The target was a ClbS/DfsB family four-helix bundle protein from an Anaerolineae bacterium, possibly one domain of a larger protein: MSDTDASLNKDALIKSITDAWNELHHFIGSLSTEQLTVPTDATGWTVKDHIIHLATWEKGTVAMMAGESKREVMDIPLEVWEQDDDPINAVIQQRYHDMPLDEVMRTFEEVHSSLLAKLNSMTDADLQQPYKHYFPDSTDEHAMLEWVKFDIVQHFKDHIPWMAAITEEA

The starting design was a 74-residue minibinder: MTRTEELQEMFDEILEAEAAGPLPAVIDDSAAALSRFSSDELMEALEEYNEERPLSAEQMRAVLKVIYRIFRRP

Predicted structure:
Amino acid sequence: MSDTDASLNKDALIKSITDAWNELHHFIGSLSTEQLTVPTDATGWTVKDHIIHLATWEKGTVAMMAGESKREVMDIPLEVWEQDDDPINAVIQQRYHDMPLDEVMRTFEEVHSSLLAKLNSMTDADLQQPYKHYFPDSTDEHAMLEWVKFDIVQHFKDHIPWMAAITEEA
Amino acid sequence: MTRTEELQEMFDEILEAEAAGPLPAVIDDSAAALSRFSSDELMEALEEYNEERPLSAEQMRAVLKVIYRIFRRP
């Protein structure tokens, strides 16, 4: 059962985001520095790589909410952006793999604060506008609220089991 | 047919295509077909599908890759 009523609005979205953020940080807080930085999955990603990956895409979501390009804010070359998601994520991982853990965590907190600030500046009506309202060349009609919920809440949730699997390989 | 049943048939099609060899065009076509559904509808249907017929990690990735395609790029 959802922790919101049948209608989704700004307040419900912020609560869902906060719950997902808290769950993610509860998981991260359960890990040692070595668990965060040393074990890798089959593609060579550490838990730290997953964290900066989430932060980078969240930065893109903040840009999207402002009607700005995710790609440009995330600094992804156009020719990579036009490919499958795996090359995009590989660029992010390679770029930030050596970033120290404390800087990764600080970056994630700063980006998340920016997301919340942007959401607080928007009305329910703003969030109910379809994507094509913000990006007129698009035909996508999902509400901005749905984009944000998927990009943040679902994205954080999906990565927890993926990160947990990494710690089982130590 | 219900929206959930319709979505689950589309998940069947994605998994069949994945077994035959995933191609970028299959991902784009599937994302276009799913784009009329809300993210809640997609994820709720996927959860129900997975409860009845548990997906392997690879199968779950295949479906999620299509859903992420809808919401990641304009």
């Amino acid at each position: 059962m959802s922790d919101t009523d049948a209608s989704l609005n700004k307040d419900a979205l912020i609560k869902s985001i906060t719950d997902a953020w808290n769950e993610l940080h509860h998981f991260i807080g359960s890990l040692s520095t070595e668990q965060l930085t040393v074990p890798t999955d089959a593609t060579g990603w550490t838990v730290k790589d997953h964290i900066i990956h989430l932060a980078t895409w969240e930065k893109g979501t903040v840009a999207m909410m402002a009607g700005e390009s995710k790609r440009e804010v995330m600094d992804i070359p156009l020719e990579v952006w036009e490919q499958d998601d795996d090359p995009i994520n590989a660029v992010i991982q390679q770029r930030y793999h050596d970033m120290p853990l404390d800087e990764v965590m600080r970056t994630f907190e700063e980006v998340h604060s920016s997301l919340l600030a942007k959401l607080n500046s928007m009305t329910d009506a703003d969030l109910q506008q379809p994507y094509k309202h913000y990006f007129p060349d698009s035909t996508d009609e999902h509400a901005m609220l749905e984009w944000v919920k998927f990009d943040i809440v679902q994205h954080f949730k999906d990565h927890i089991p993926w990160m947990a699997a990494i710690t089982e390989e130590a | 047919m219900t929206r959930t049943e319709e979505l689950q048939e589309m998940f069947d099609e994605i998994l069949e295509a994945e077994a035959a060899g995933p191609l970028p065009a299959v991902i784009d076509d599937s994302a276009a077909a799913l784009s009329r559904f809300s993210s809640d509808e997609l994820m709720e249907a996927l959860e129900e599908y997975n409860e009845e017929r548990p997906l392997s990690a690879e199968q779950m990735r295949a479906v999620l890759k299509v859903i992420y395609r809808i919401f990641r790029r304009p």

The site was largely helical. It offered aromatic surfaces at W57, W81, Y131, W147, F150 and W162, and acidic groups at D84, D85, D86, E146 and D158. The binder met it with its fourth helix and the tail beyond, while the stretch joining its second and third helices lay near the target's H142 and E146.

All the structures and binding effects here were predicted, and none were measured. At each step, a script made substitutions in the best binder so far, which we will call the template.

## Step 1: Positions 43 and 71

With M43→Y and F71→N, the design came out behind the starting template in the prediction. Y43 added a hydrogen bond to the target's D158, and N71 found one to D151. But the old F71 ring had nestled among the target's H142, W147 and F150 while its backbone bonded to K70, and asparagine lost both H142 and K70. The new polar bonds may not have repaid that loss.

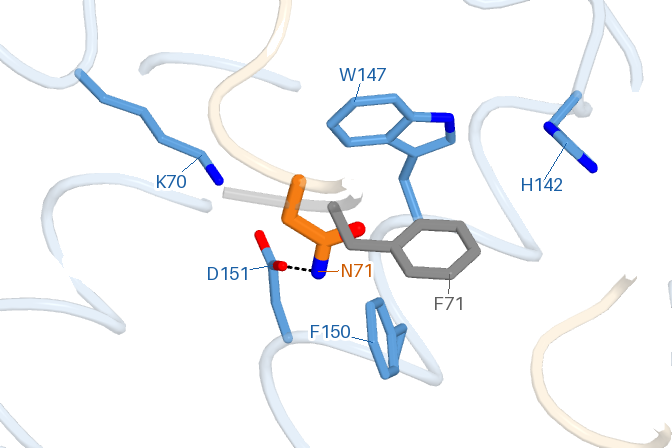
F71→N is shown with target residues K70, H142, W147, F150 and D151, with the old side chain gray, the new one orange and the target's residues blue. Here and below, any dashes link polar atoms that lie close in one sampled model; the text goes by what most predictions agree on, which may be fewer bonds.

## Step 2: Positions 29 and 38

D29→S and S38→H were predicted to stabilize the complex, and both entered the template. Position 29, in the second helix, made no lasting contact with the target either way. In the following loop, S38 had only grazed the target's H142 and E146, whereas histidine lay against E146 and hydrogen-bonded to it. Its longer reach was the likelier explanation, though the pair was never separated.

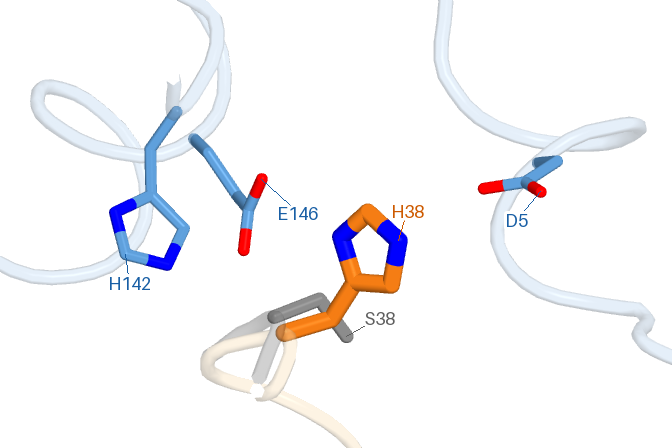
S38→H is shown with the target's H142 and E146.

## Step 3: Positions 43 and 74

M43→Y and P74→V finished about level with the template in the prediction, so neither was kept. Tyrosine again bonded to the target's D158, and the terminal valine settled against Y131, which proline had only brushed. Meanwhile, the binder's R72 lost its hydrogen bond to the target's H155. Extra contacts did not automatically mean a better design.

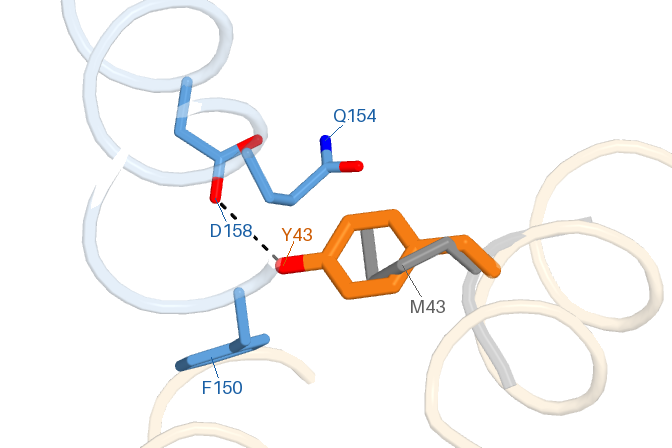
M43→Y is shown with the target's F150, Q154 and D158.

## Step 4: Positions 61 and 68

R61→I and Y68→R, both in the fourth helix, were predicted to destabilize the complex. Isoleucine traded a salt bridge with the target's D86 for nonpolar contact with W162. At 68, tyrosine had rested against the target's F150 and H155 while bonding to D158. Arginine retained F150 and formed a salt bridge with D158, but lost H155. A flexible, charged chain was perhaps a poor replacement for a flat ring.

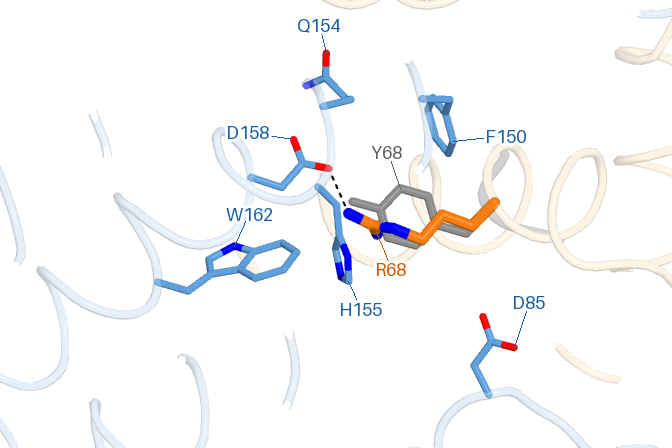
Y68→R is shown with the target's F150, H155 and D158.

## Step 5: Positions 68 and 73

The prediction put Y68→F with R73→L far behind the template. Phenylalanine preserved the ring contacts but had no hydroxyl to offer the target's D158. In the tail, R73 had bonded to the backbone of the target's W81 and Q83, touched I88 and paired with D85, while leucine held on to nothing. Polar bonds disappeared at both positions, so either substitution could have been costly.

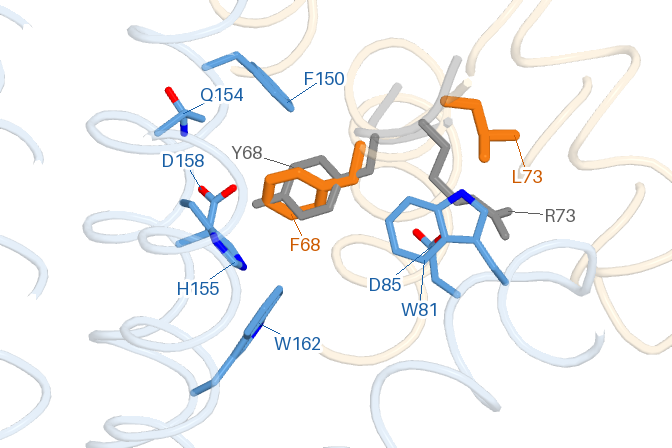
Y68→F and R73→L are shown with the target's W81, D85, F150, H155 and D158.

## Step 6: Positions 67 and 73

For I67→M and R73→G, the prediction was a large stabilization of the complex, and this became the template. Methionine lay against the target's F150, as isoleucine had. Glycine gave up all the arginine's side-chain interactions and bonded to the target's W81 through its own backbone. The neighboring binder residue, R72, gained a bond to W81's backbone, and the binder's R61 and L64 picked up contacts with the target's W162 and D158, respectively.

Why might losing a salt bridge be affordable? Glycine can adopt backbone angles that other residues find difficult, which may have let the tail settle better. Methionine may also have fitted better, and the credit could not be divided.

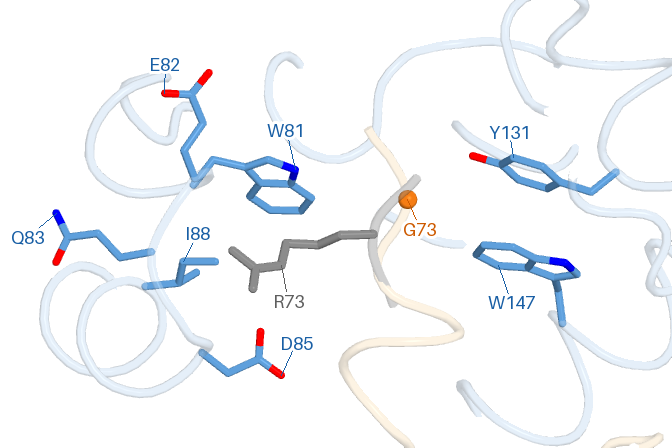
R73→G is shown with the target's W81, Q83, D85 and I88.

## Step 7: Positions 65 and 68

K65→R together with Y68→I came out far behind in the prediction. Arginine preserved lysine's salt bridge to the target's D86, making it the milder change. Isoleucine still reached the target's F150 but lost H155 and the bond to D158, and the binder's R72 slipped off the target's W57. Nonpolar bulk alone seemed unable to do tyrosine's job.

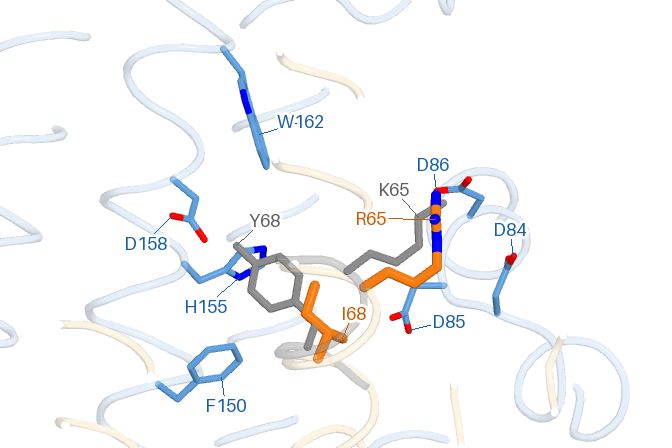
Y68→I and K65→R are shown with the target's D86, F150, H155 and D158.

## Step 8: Positions 69 and 73

R69→P and G73→L were predicted to destabilize the complex severely. The binder could not be placed reliably, so its new contacts were unknown. R69 had only skimmed the target's D85, but proline lacks the amide hydrogen that helps hold a helix together. Leucine, for its part, may have restricted the tail where glycine had bonded to the target's W81.

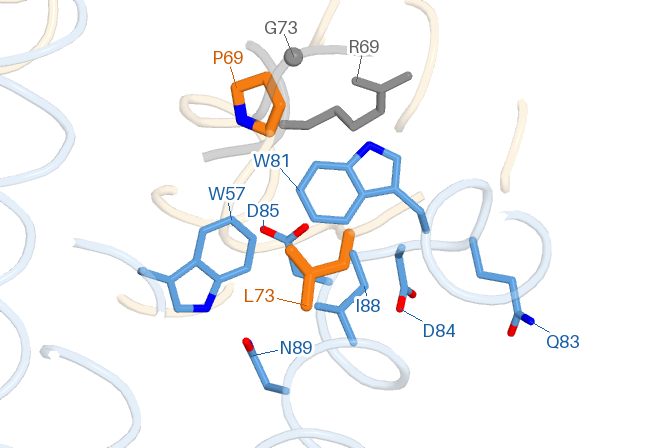
G73→L and R69→P are shown near the target's W81 and D85, with the variant laid onto the earlier design's pose.

## Step 9: Positions 68 and 72

Y68→G and R72→Y left the design far behind in the prediction, with no trustworthy binding arrangement. In the template, R72 had lain against the target's W57, W81 and I88, bonded to the backbone of W81 and Q83, and paired with D85. Tyrosine could not supply that positive charge, while glycine at 68 removed a whole ring and probably weakened the helix.

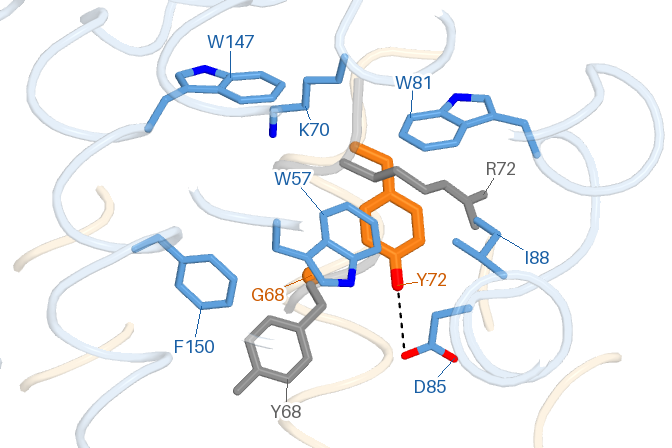
R72→Y and Y68→G are shown with the target's W57, W81, D85, I88 and F150.

## Step 10: Positions 43 and 61

The pairing of M43→W with R61→V was predicted to destabilize the complex. Methionine, in the third helix, had touched both F150 and Q154 on the target, but tryptophan kept only Q154. Valine maintained arginine's contact with the target's W162. The large, rigid indole may have fitted poorly, although losing the charge at 61 could also have mattered.

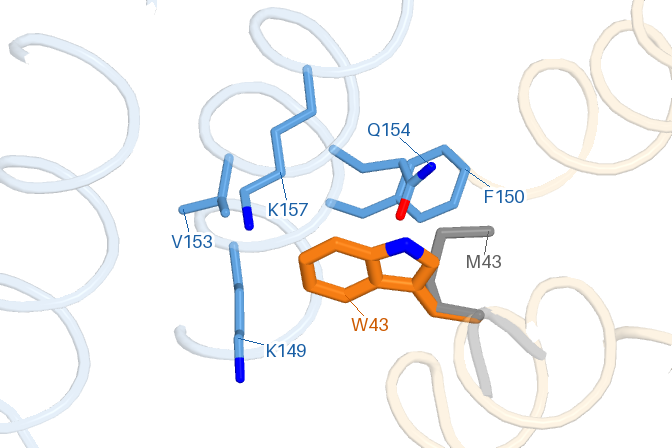
M43→W is shown with the target's F150 and Q154.

## Step 11: Positions 68 and 72

Next came Y68→L and R72→E, which fell far behind in the prediction. The binder's placement was too uncertain to read contacts from. Leucine could not reproduce tyrosine's bond to the target's D158, and glutamate put a negative charge where arginine had paired with the target's D85. Repulsion from that acidic patch was a plausible contributor.

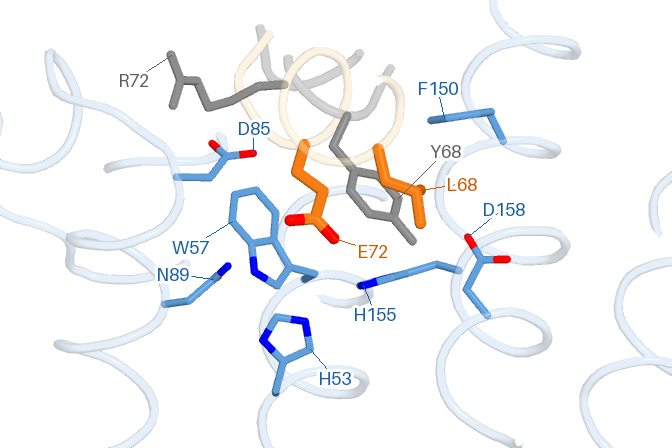
R72→E and Y68→L are shown with the target's W57, D85, F150, H155 and D158.

## Step 12: Positions 39 and 71

S39→V and F71→Y came out behind in the prediction. Valine kept the backbone bond to the target's E146 and added contact with F150. Tyrosine stayed against the target's W147 and F150 but lost H142, and its hydroxyl gained no bond. Partly burying an unpaired polar group may have carried a cost, though valine was not ruled out.

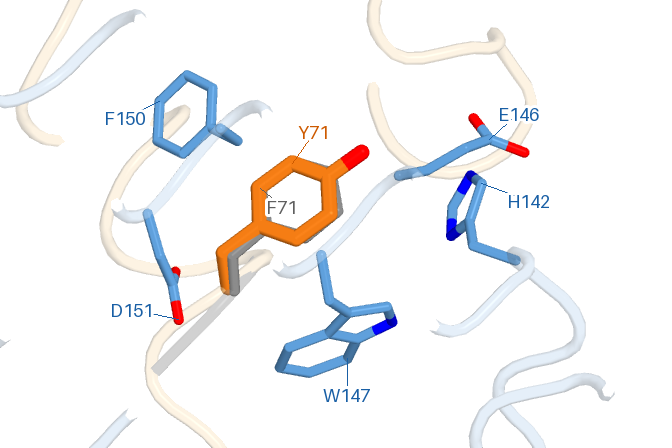
F71→Y is shown with the target's H142, W147 and F150.

## Step 13: Positions 24 and 61

A large destabilization of the complex was predicted for P24→I with R61→Q. Neither residue at 24 engaged the target consistently, and glutamine weakened the contact with the target's W162. The whole binder shifted, and its S35, F37 and H38 lost their hydrogen bonds to the target's H142 and E146. The local contacts did not explain that distant effect.

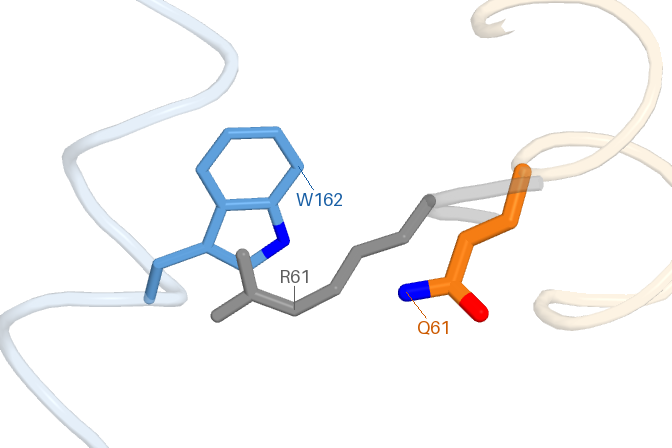
R61→Q is shown with the target's W162.

## Step 14: Positions 71 and 73

F71→Y, this time with G73→A, trailed the template by a wide margin in the prediction. Yet tyrosine retained phenylalanine's contacts, and alanine kept the bond to the target's W81 while adding contact with W147. The contacts therefore offered no explanation. The deficit exceeded that of step 12, hinting that even a methyl group constrained the tail, but tyrosine's partner differed between those steps.

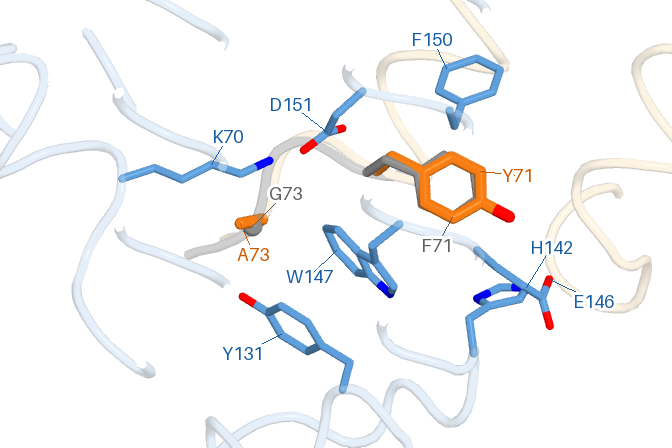
F71→Y and G73→A are shown with the target's H142, W147 and F150.

## Step 15: Positions 24 and 43

With P24→K and M43→T, the design came out ahead in the prediction and became the template. Threonine covered the target's F150 and Q154 with a smaller side chain, and so had less flexibility to lose on binding. Lysine only grazed the target's D84, which the binder's R72 now touched too. Added positive charge near that acidic patch may have helped, but the contacts changed too little to settle the cause.

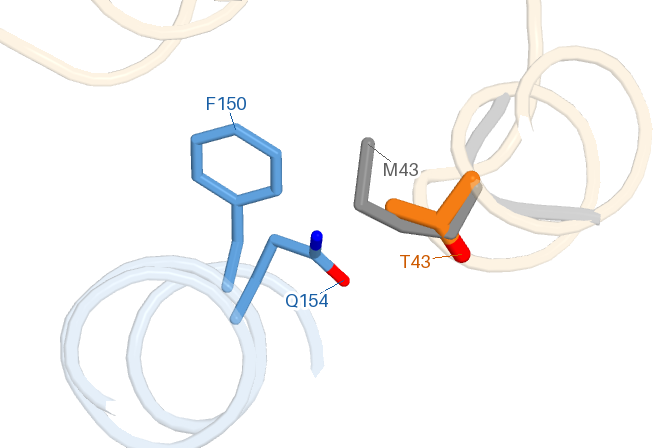
M43→T is shown with the target's F150 and Q154.

## Step 16: Positions 65 and 74

K65→I and P74→T were predicted to destabilize the complex greatly, and no dependable pose emerged. Isoleucine could not make lysine's salt bridge to the target's D86, and threonine replaced a proline that had rested on the target's Y131. Since valine at 74 had been tolerated in an earlier template, the lost charge was the stronger suspect.

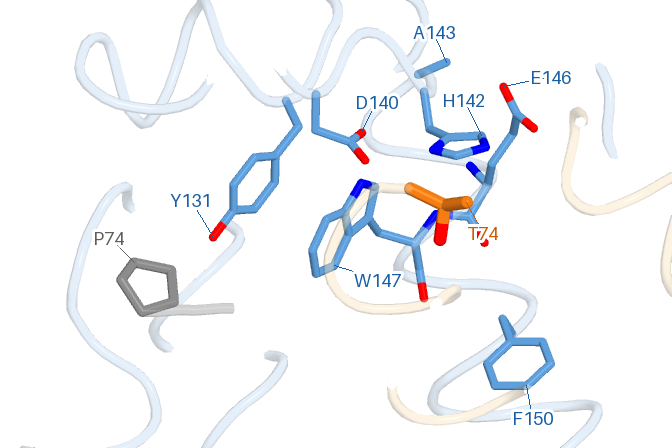
P74→T is shown near the target's Y131, with the variant laid onto the earlier design's pose.

## Step 17: Positions 26 and 70

V26→I and I70→V ended far behind in the prediction, with the binder's position unresolved. V26 had made no regular contact with the target, and the binder's I70 had only brushed the target's H142 and W147. Those contacts could not account for so large an effect. These modest changes may instead have disturbed the binder's own core.

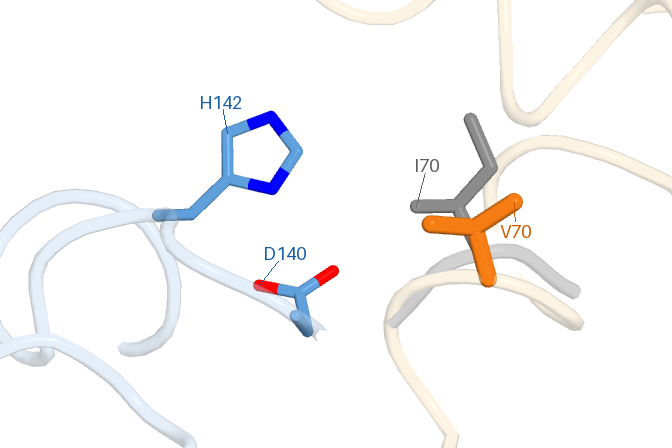
I70→V is shown with the target's D140 and H142.

## What this target wanted

The best design came from step 15. It carried P24→K, D29→S, S38→H, M43→T, I67→M and R73→G, and it came out far ahead of the start in the prediction, with a confidently modelled interface.

Its sequence was: MTRTEELQEMFDEILEAEAAGPLKAVIDSSAAALSRFHSDELTEALEEYNEERPLSAEQMRAVLKVMYRIFRGP

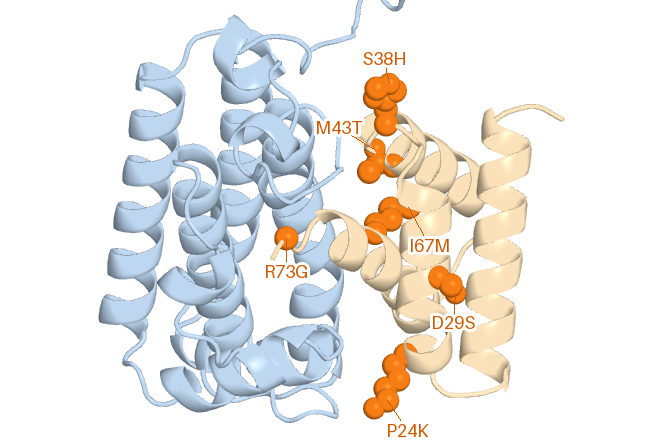
The whole final complex is shown with the target pale blue, the binder pale orange and the side chains that differ from the start as orange spheres.

Substitutions always came in pairs, so preferences at single positions remained inferences. The predictions favored an aromatic core of binder residues Y68 and F71 around the target's F150, with M67 alongside and tyrosine's hydroxyl reaching D158. They favored positive side chains at binder positions 65 and 72, facing the target's D86 and D85, and glycine at 73 against W81. At the edges, they favored histidine at 38 bonding to the target's E146, a compact threonine at 43, and R61 and L64 against the target's W162.

The predictions went against designs that replaced Y68, made position 71 more polar, removed the positive charge at 61, 65 or 72, or restored a side chain at 73. They also argued for avoiding tryptophan at 43 and proline within the fourth helix, and for caution with residues that might support the binder's own fold.